The target is FAD synthase from Candidatus Magasanikbacteria, possibly one domain of it, and the binder is a nanobody.

Target sequence: MKKIMVFGTFDIFHYGHLQLLKQAKKLGDHLTVVIARDENVIKIKKIKPYHTEKERMEIMESLKMIDSAILGDKKDVYKVIKQEKPDVIALGYDQNVFVDKLENYLKKEKINSIIVRLKPYKEKRLKSRLIKISGNNIQN

Starting nanobody, numbered sequentially along the chain: QVQLQESGGGLVQPGGSLRLSCAASGTIGSYQSMGWYRQAPGKERELVASIYKGNKTEYAESVEGRFTISRDNVKNTLYLQMNSLKPEDTAMYYCRDRSYGSWGQGTQVTVSS

Folding the sequences together gives this model.
């Protein structure tokens, strides 16, 4: 069974997320989604997610192409890779910093996972950040 | 947080069988991805069996064909049926909610004549 792992916030699910997940699923047989923790999203993006980490995880788990959704570790975002031992780690094109640190982590821990970069769906209106800004700050 | 409590461990002769249970408390969504792990003395904790949504399962090569993971969603209980036990199966066995990363306290399985 070829295991694929993706990482992300996946807040306010949209067509761009779906296209990225479809690419990831084609790489193997089992797709695990690692959901970024709320506190880590706030530290990195300076914006509170619209959905809680539990809500984001449950939404992802409901998708047919997702075989497993799990919460990331609060302290070591790469710890799940050692625990789950994926064959492929599929990452979006905008995750450059995550990729750089990931390569060092894989070497340090002697993990044989392969990193694959996924192509974005180039519709700017579909990014969660843009949707959240236009919807969250004006509505209800 | 999900609370997990394992039971059913014990001493068994080679070739024997045991059924481990893991009682879970918490929301139903917490149990979609669960697993059994084991740790022998001086060794790292290793995955033994996983169960995912739709009851899709995965086994370590060392236990495939001998162990069966299952669950009862009404009782919120995860099971591990262990058949044809070998001395190398001796370990502390842990239940885990993989979605939240929660662990049980463990139950000892000892396979010895």
């Amino acid at each position: 069974m070829k295991k694929i792992m993706v990482f992300g916030t996946f807040d306010i699910f949209h067509y761009g997320h779906l296209q990225l997940l479809k690419q990831a699923k084609k790489l193997g047989d089992h797709l695990t989604v690692v959901i970024a923790r709320d506190e880590n999203v706030i530290k990195i993006k300076k914006i509170k997610p619209y959905h809680t980490e539990k809500e984001r995880m449950e939404i992802m788990e409901s998708l047919k192409m997702i075989d497993s959704a799990i919460l990331g570790d609060k302290k070591d975002v790469y710890k799940v890779i050692k625990q789950e031992k994926p064959d492929v780690i599929a990452l979006g094109y905008d995750q450059n910093v995550f990729v750089d640190k990931l390569e060092n982590y894989l070497k340090k821990e002697k993990i044989n996972s392969i990193i694959v970069r996924l192509k974005p769906y180039k519709e700017k209106r579909l990014k969660s950040r843009l949707i959240k800004i236009s919807g969250n700050n004006i509505q209800n | 947080q999900v609370q997990l409590q394992e039971s059913g461990g014990g001493l068994v002769q080679p070739g024997g069988s045991l059924r481990l249970s893991c009682a879970a408390s918490g929301t139903i969504g917490s149990y979609q991805s669960m697993g059994w792990y084991r740790q022998a003395p001086g060794k790292e904790r290793e995955l033994v069996a996983s169960i995912y949504k739709g009851n899709k399962t995965e086994y370590a090569e060392s236990v495939e064909g001998r162990f069966t993971i299952s669950r009862d969603n009404v009782k919120n209980t995860l099971y591990l049926q262990m058949n044809s036990l070998k001395p190398e199966d001796t370990a502390m066995y842990y239940c885990r909610d993989r979605s939240y990363g929660s662990w049980g306290q463990g139950t000892q399985v000892t396979v010895s004549s």

Structures and outcomes here are all computed, not measured: each effect comes from comparing how a structure prediction model scores the interfaces.

## Y52K/E58R

Here is the call for Y52K/E58R: predicted binding is sharply down. Both positions sit in CDR2. In the starting design, the binder's Y52 packs against the target's H30 and S68, while its E58 rests on M1 and forms a salt bridge with K3. In the variant, the model finds no reliable placement for either new side chain. A likely reason is charge: R58 would bring a positive group to the place where E58 had been pairing with the positive K3. The two changes came together, so their shares can't be separated. The starting design remains the baseline.

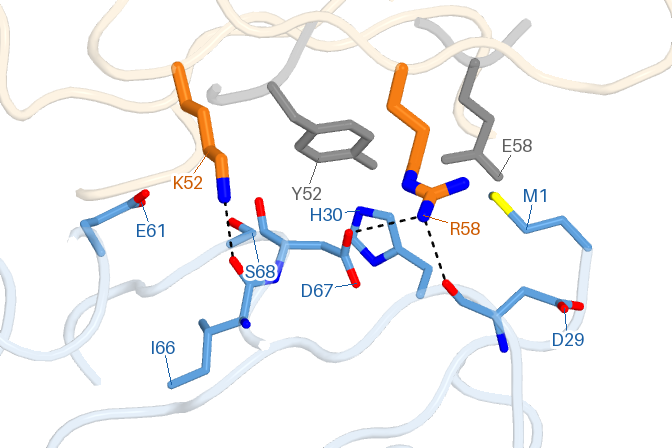
Close-up of Y52K/E58R, with the old side chains in gray, the new ones in orange and target residues M1, D29, H30, E61, I66, D67 and S68 in blue. In every panel, a dashed line is a polar contact in that particular model; the text goes by what most predictions agree on, which may be fewer bonds.

## Y52R/Y100F

Once Y52R/Y100F is introduced, the binder becomes a much weaker one by prediction. Y52 is the CDR2 tyrosine on H30 and S68; Y100 is in CDR3, packed on the target's K54, M57 and L71. Neither R52 nor F100 gets a dependable position in the model. F100 keeps the aromatic ring and loses only a hydroxyl, so the more drastic swap is at 52, where a ring gives way to a flexible charged chain. That makes Y52R the likelier culprit, though the pair doesn't prove it. The baseline is unchanged.

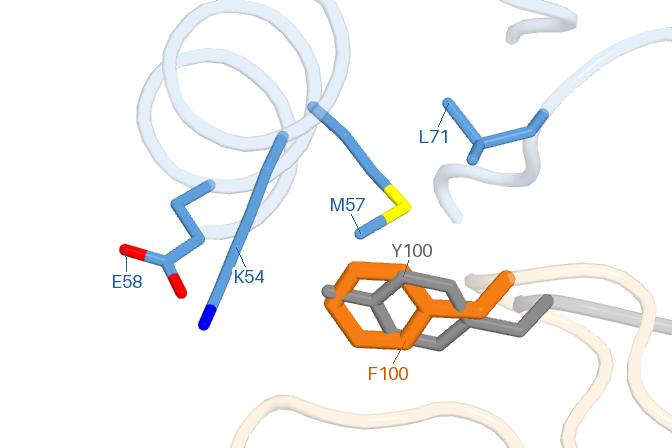
Close-up of Y100F, with target residues K54, M57, E58 and L71.

## S33G/Y52V

Next to the running best, the S33G/Y52V variant is predicted to bind the target far worse. S33, in CDR1, hydrogen-bonds to the target's S68, and Y52 packs on that same serine as well as on H30. The variant has no pose worth trusting at either position. Glycine has no side chain with which to replace the serine's hydrogen bond, and valine is smaller than tyrosine and has no ring, so both changes plausibly strip contact from around S68. The starting design is still the one to beat.

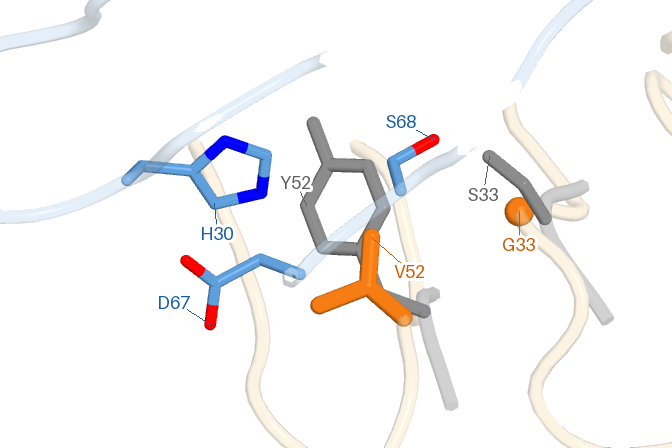
Close-up of Y52V/S33G, with target residues H30, D67 and S68.

## K53W/K56I

Here is the call for K53W/K56I: modelled binding is down by a large margin. These are two CDR2 lysines. The side chain of K53 hydrogen-bonds to the target backbone at E61, L63 and I66 and also packs on E61; K56 hydrogen-bonds to H30 and makes a salt bridge with D67. With W53 and I56, the interface is no longer confidently placed. The probable cause is the loss of two positive charges next to an acidic patch, since neither tryptophan nor isoleucine carries one. The baseline holds.

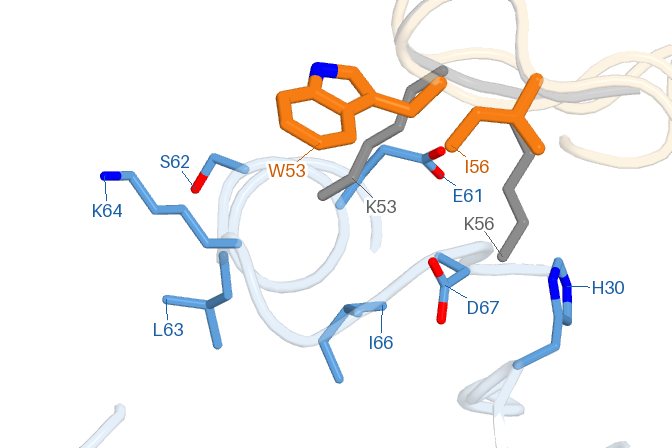
Close-up of K53W/K56I, the variant laid onto the earlier design's pose, with target residues H30, E61, S62, L63, K64, I66 and D67.

## G29T/Y100L

Once G29T/Y100L is introduced, the binder becomes neither a tighter nor a weaker binder, as far as the model can tell. G29, in CDR1, has no steady contact with the target, and T29 finds none either. At 100, leucine still packs on M57 but no longer on K54 or L71. The contacts alone would suggest a loss, and they don't explain why none is predicted; perhaps a greasy side chain facing M57 is enough to hold the position. Without a gain, the variant is set aside and the baseline keeps G29 and Y100.

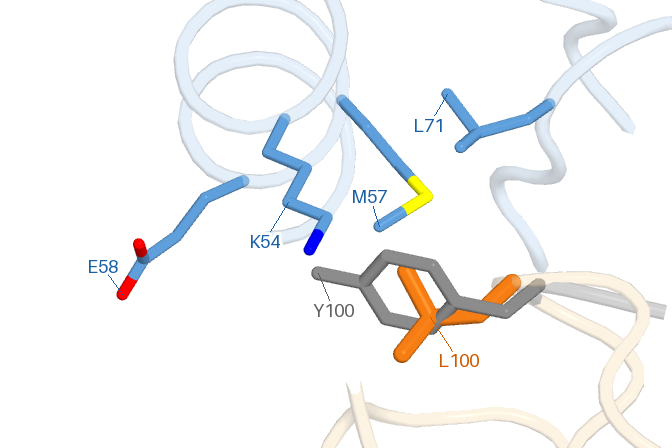
Close-up of Y100L, with target residues K54, M57, E58 and L71.

## S33T/Y100L

Next to the running best, the S33T/Y100L variant is predicted to bind the target better. T33 keeps the hydrogen bond to the target's S68 and now packs on it too. L100 touches K54, M57 and L71 only marginally. Since Y100L came out flat when paired with G29T, the gain more likely comes from T33, which retains the hydroxyl of serine and adds a methyl group. That is a comparison between pairs, though, not a clean test. Both changes are carried forward, so the new baseline has T33 and L100.

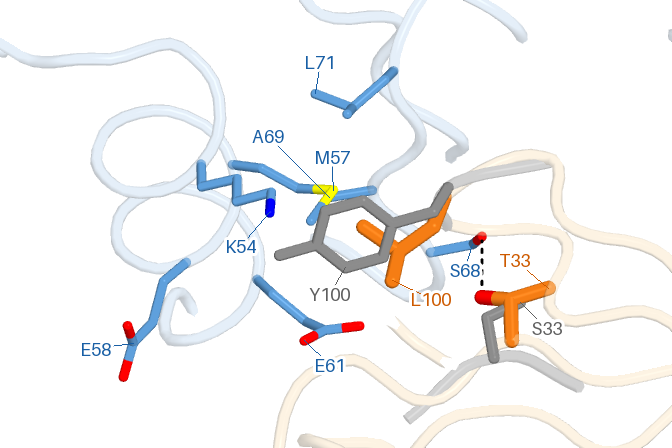
Close-up of Y100L/S33T, with target residues K54, M57, E58, E61, S68, A69 and L71.

## Y31N/S99T

Here is the call for Y31N/S99T: expected binding is down. Y31, in CDR1, only grazes the target's E61, whereas N31 packs on it. S99 sits in the middle of the CDR3 contact: it packs on M57, its side chain hydrogen-bonds to the backbone of A69, and its own backbone pairs with that of L71. T99 keeps every one of those contacts. The listed contacts therefore don't account for the drop; the extra methyl of threonine may be crowded at 99, but that is a guess. The baseline stays with Y31 and S99.

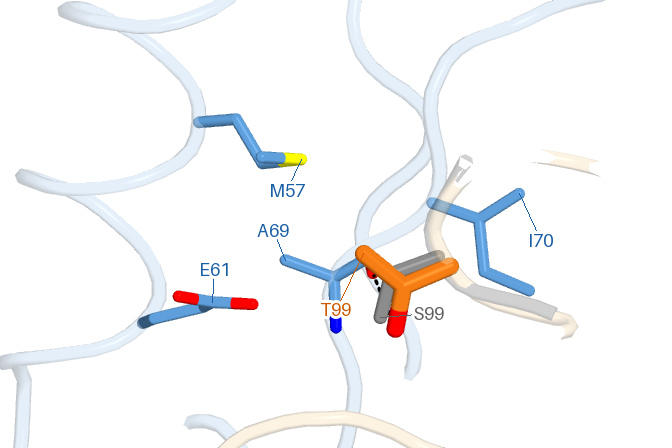
Close-up of S99T, with target residues M57, E61, A69 and I70.

## Y52Q/R98K

Once Y52Q/R98K is introduced, the binder becomes a far weaker binder in the prediction. In the current baseline, Y52 packs on H30, and R98, in CDR3, forms a salt bridge with the target's E84. The model can't place Q52 or K98 with any confidence. Lysine keeps the positive charge that E84 calls for, so the more obvious loss is the aromatic ring at 52, which glutamine doesn't replace. The baseline is not updated.

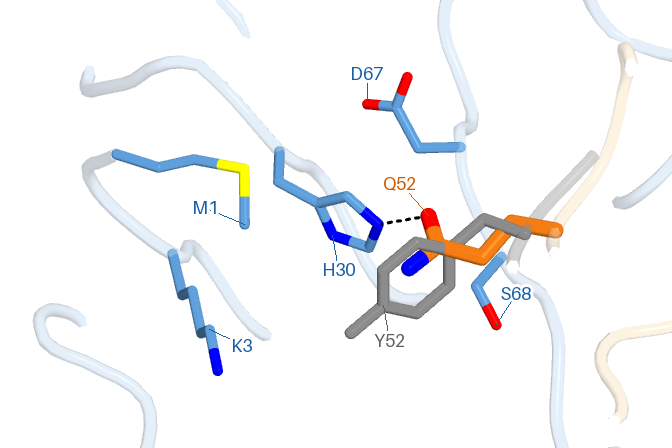
Close-up of Y52Q, with target residues M1, K3, H30, D67 and S68.

## Y52V/S99F

Next to the running best, the Y52V/S99F variant is predicted to bind the target much worse. Y52 gives up its ring against H30, and S99 gives up the small hydroxyl side chain that reaches the backbone of A69. Neither replacement has a believable pose. Phenylalanine is far bigger than serine and can't make that hydrogen bond, so it is poorly suited to a spot held close to M57, A69 and L71. Either change could be enough to cause the loss. The baseline carries on as before.

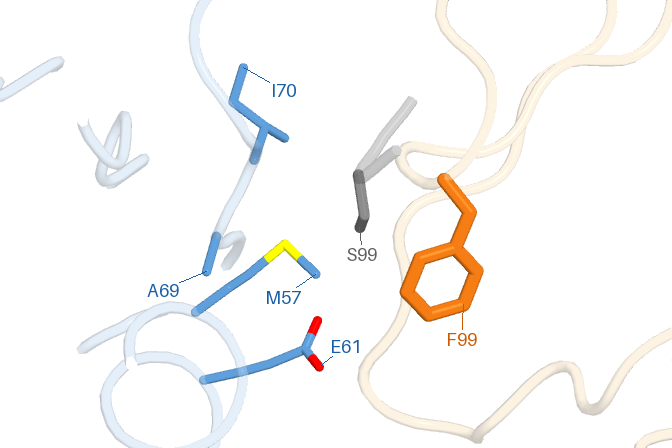
Close-up of S99F, the variant laid onto the earlier design's pose, with target residues M57, E61, A69 and I70.

## T33G/K53G

Here is the call for T33G/K53G: computed binding is steeply down. T33 hydrogen-bonds to S68 and packs on it; K53 reaches the backbone of E61, L63 and I66 and packs on E61. Glycine offers no side chain at either position, and the model loses its grip on the arrangement. The simplest reading is that too much polar contact disappears at once from CDR1 and CDR2. T33 and K53 both stay in the baseline.

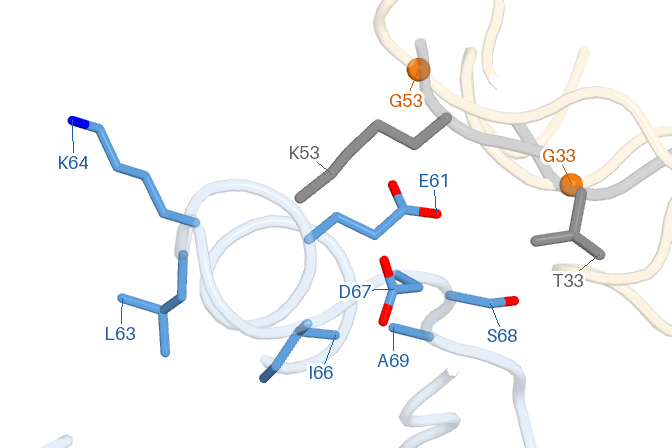
Close-up of K53G/T33G, with target residues E61, L63, K64, I66, D67, S68 and A69.

## T33D/L100H

Once T33D/L100H is introduced, the binder becomes a much weaker binder, according to the model. This time the contacts are resolved. D33 still hydrogen-bonds to S68 and packs on it, and H100 packs on M57. The binder's Q32 even gains packing on E61, but S99 loses its hydrogen bond to the backbone of A69. The likeliest problem is charge, because D33 places a negative group close to the target's negative E61. What H100 contributes is unclear. The baseline keeps T33 and L100.

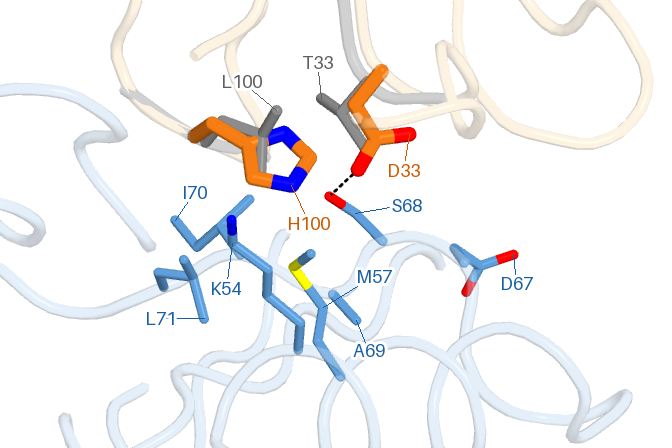
Close-up of T33D/L100H, with target residues K54, M57, D67, S68, A69, I70 and L71.

## Y31I/K53Y

Next to the running best, the Y31I/K53Y variant is predicted to bind the target far worse. Y31 makes only light contact with E61, while K53 holds three backbone positions on the target through its side chain. No firm pose emerges for I31 or Y53. Tyrosine has a polar hydroxyl but not lysine's positive charge, which probably matters beside E61. Isoleucine, for its part, offers nothing polar to that acid. The baseline is left alone.

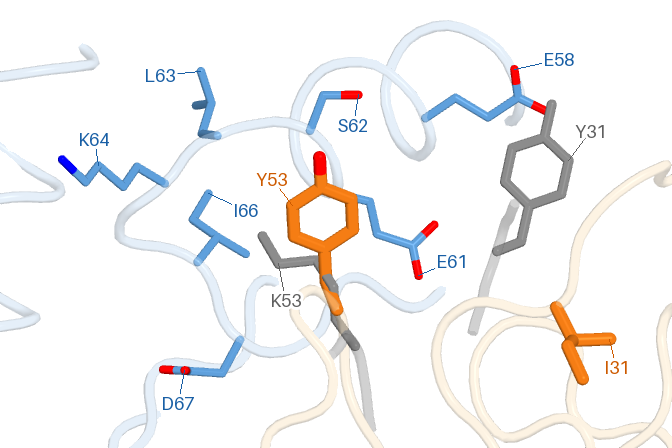
Close-up of K53Y/Y31I, with target residues E58, E61, S62, L63, K64, I66 and D67.

## L100M/G101Q

Here is the call for L100M/G101Q: predicted binding is up. Both residues are in CDR3. L100 had only marginal contact with K54, M57 and L71, whereas M100 packs on M57 and L71. G101 had no steady contact, and Q101 now hydrogen-bonds to the backbone of L71 through its side chain. Methionine's long, flexible, nonpolar chain plausibly suits the greasy surface better than leucine does, but the new hydrogen bond could matter just as much. Both changes join the baseline.

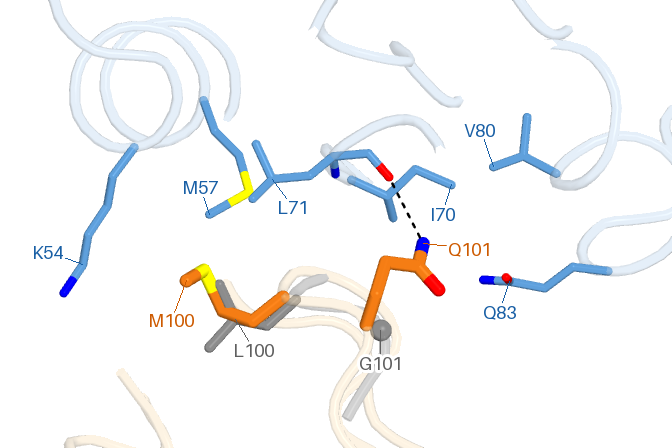
Close-up of L100M/G101Q, with target residues K54, M57, I70, L71, V80 and Q83.

## Y31N/Q32Y

Once Y31N/Q32Y is introduced, the binder becomes a far tighter binder by prediction. In the updated baseline, Y31 packs on E61, and Q32 makes a hydrogen bond to E61 through its backbone. N31 still packs on E61, while Y32 loses that bond but packs on M57 and E58 and hydrogen-bonds to E58. Elsewhere, Q101 gains packing on L71 and K56 loses its salt bridge with D67. Tyrosine can offer both an aromatic face and a polar hydroxyl, which fits a neighborhood of methionine and glutamate. The changes weren't tested apart, so the credit is shared. N31 and Y32 enter the baseline.

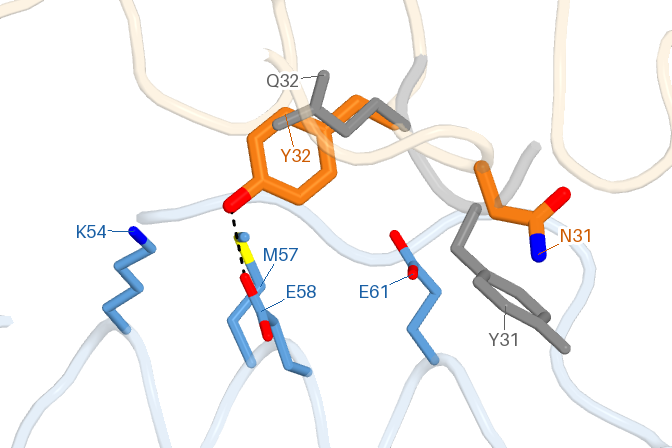
Close-up of Q32Y/Y31N, with target residues K54, M57, E58 and E61.

## N31D/R98K

Next to the running best, the N31D/R98K variant is predicted to bind the target worse. D31 packs on E61 just as N31 did, and K98 keeps the salt bridge with E84; Y52 even gains packing on S68. So the contact list shows no loss. One plausible explanation is that D31 sets a negative charge against the negative E61, where asparagine is neutral. Replacing arginine with lysine may also cost something. The baseline keeps N31 and R98.

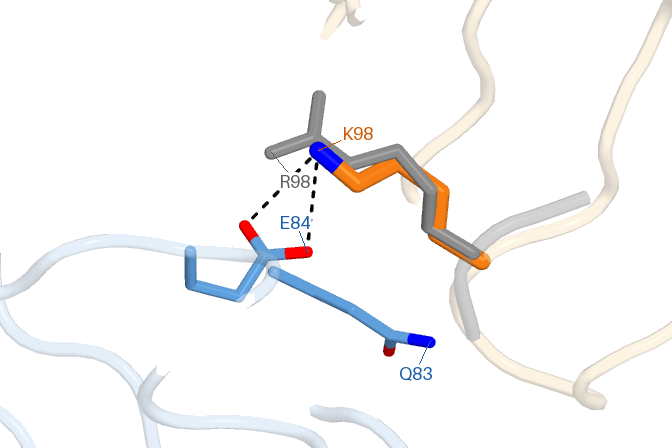
Close-up of R98K, with target residues Q83 and E84.

## The final design

The best design overall is the Y31N/Q32Y variant, which also carries S33T, Y100M and G101Q relative to the start. It is predicted to bind far better than the starting nanobody, and its modelled interface is confident.

Final nanobody: QVQLQESGGGLVQPGGSLRLSCAASGTIGSNYTMGWYRQAPGKERELVASIYKGNKTEYAESVEGRFTISRDNVKNTLYLQMNSLKPEDTAMYYCRDRSMQSWGQGTQVTVSS

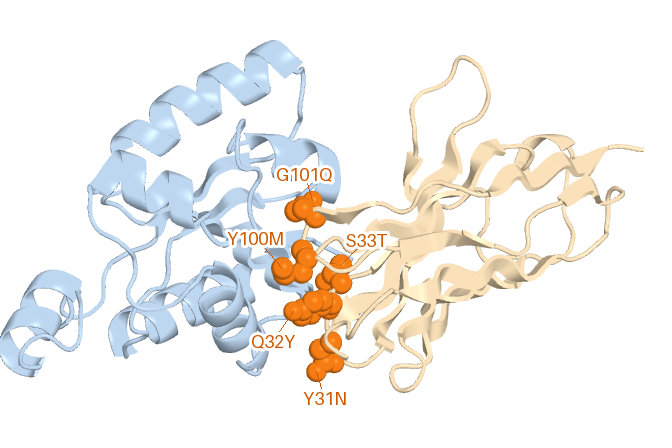
The whole final complex, with the target in pale blue, the binder in pale orange and the side chains that differ from the start as orange spheres.

## What this target wants from a binder

The predictions favor a binder that matches the target's charges. K53 should stay a lysine, reaching the backbone of E61, L63 and I66: tryptophan, glycine and tyrosine there all belonged to much weaker variants. E58 suits K3, and R98 suits E84. K56 looks less essential, since its salt bridge with D67 vanished in the strongest variant.

Position 52 favors tyrosine against H30; lysine, arginine, valine and glutamine all came with large predicted losses, though never alone. Position 33 favors a small hydroxyl side chain facing S68, with threonine the better prospect, and glycine and aspartate poor ones. Position 99 favors serine, because larger side chains coincided with losses.

Near M57 and L71, position 100 favors a flexible nonpolar side chain such as methionine, helped by Q101, and Y32 adds contact with M57 and E58. At 31, asparagine looks good alongside Y32, although it also appeared in a weaker variant with S99T. What to avoid, above all, is new negative charge near E61, bulk at 99 and the loss of the ring at 52. Most changes were tested in pairs, so these preferences are inferences that single changes could still revise.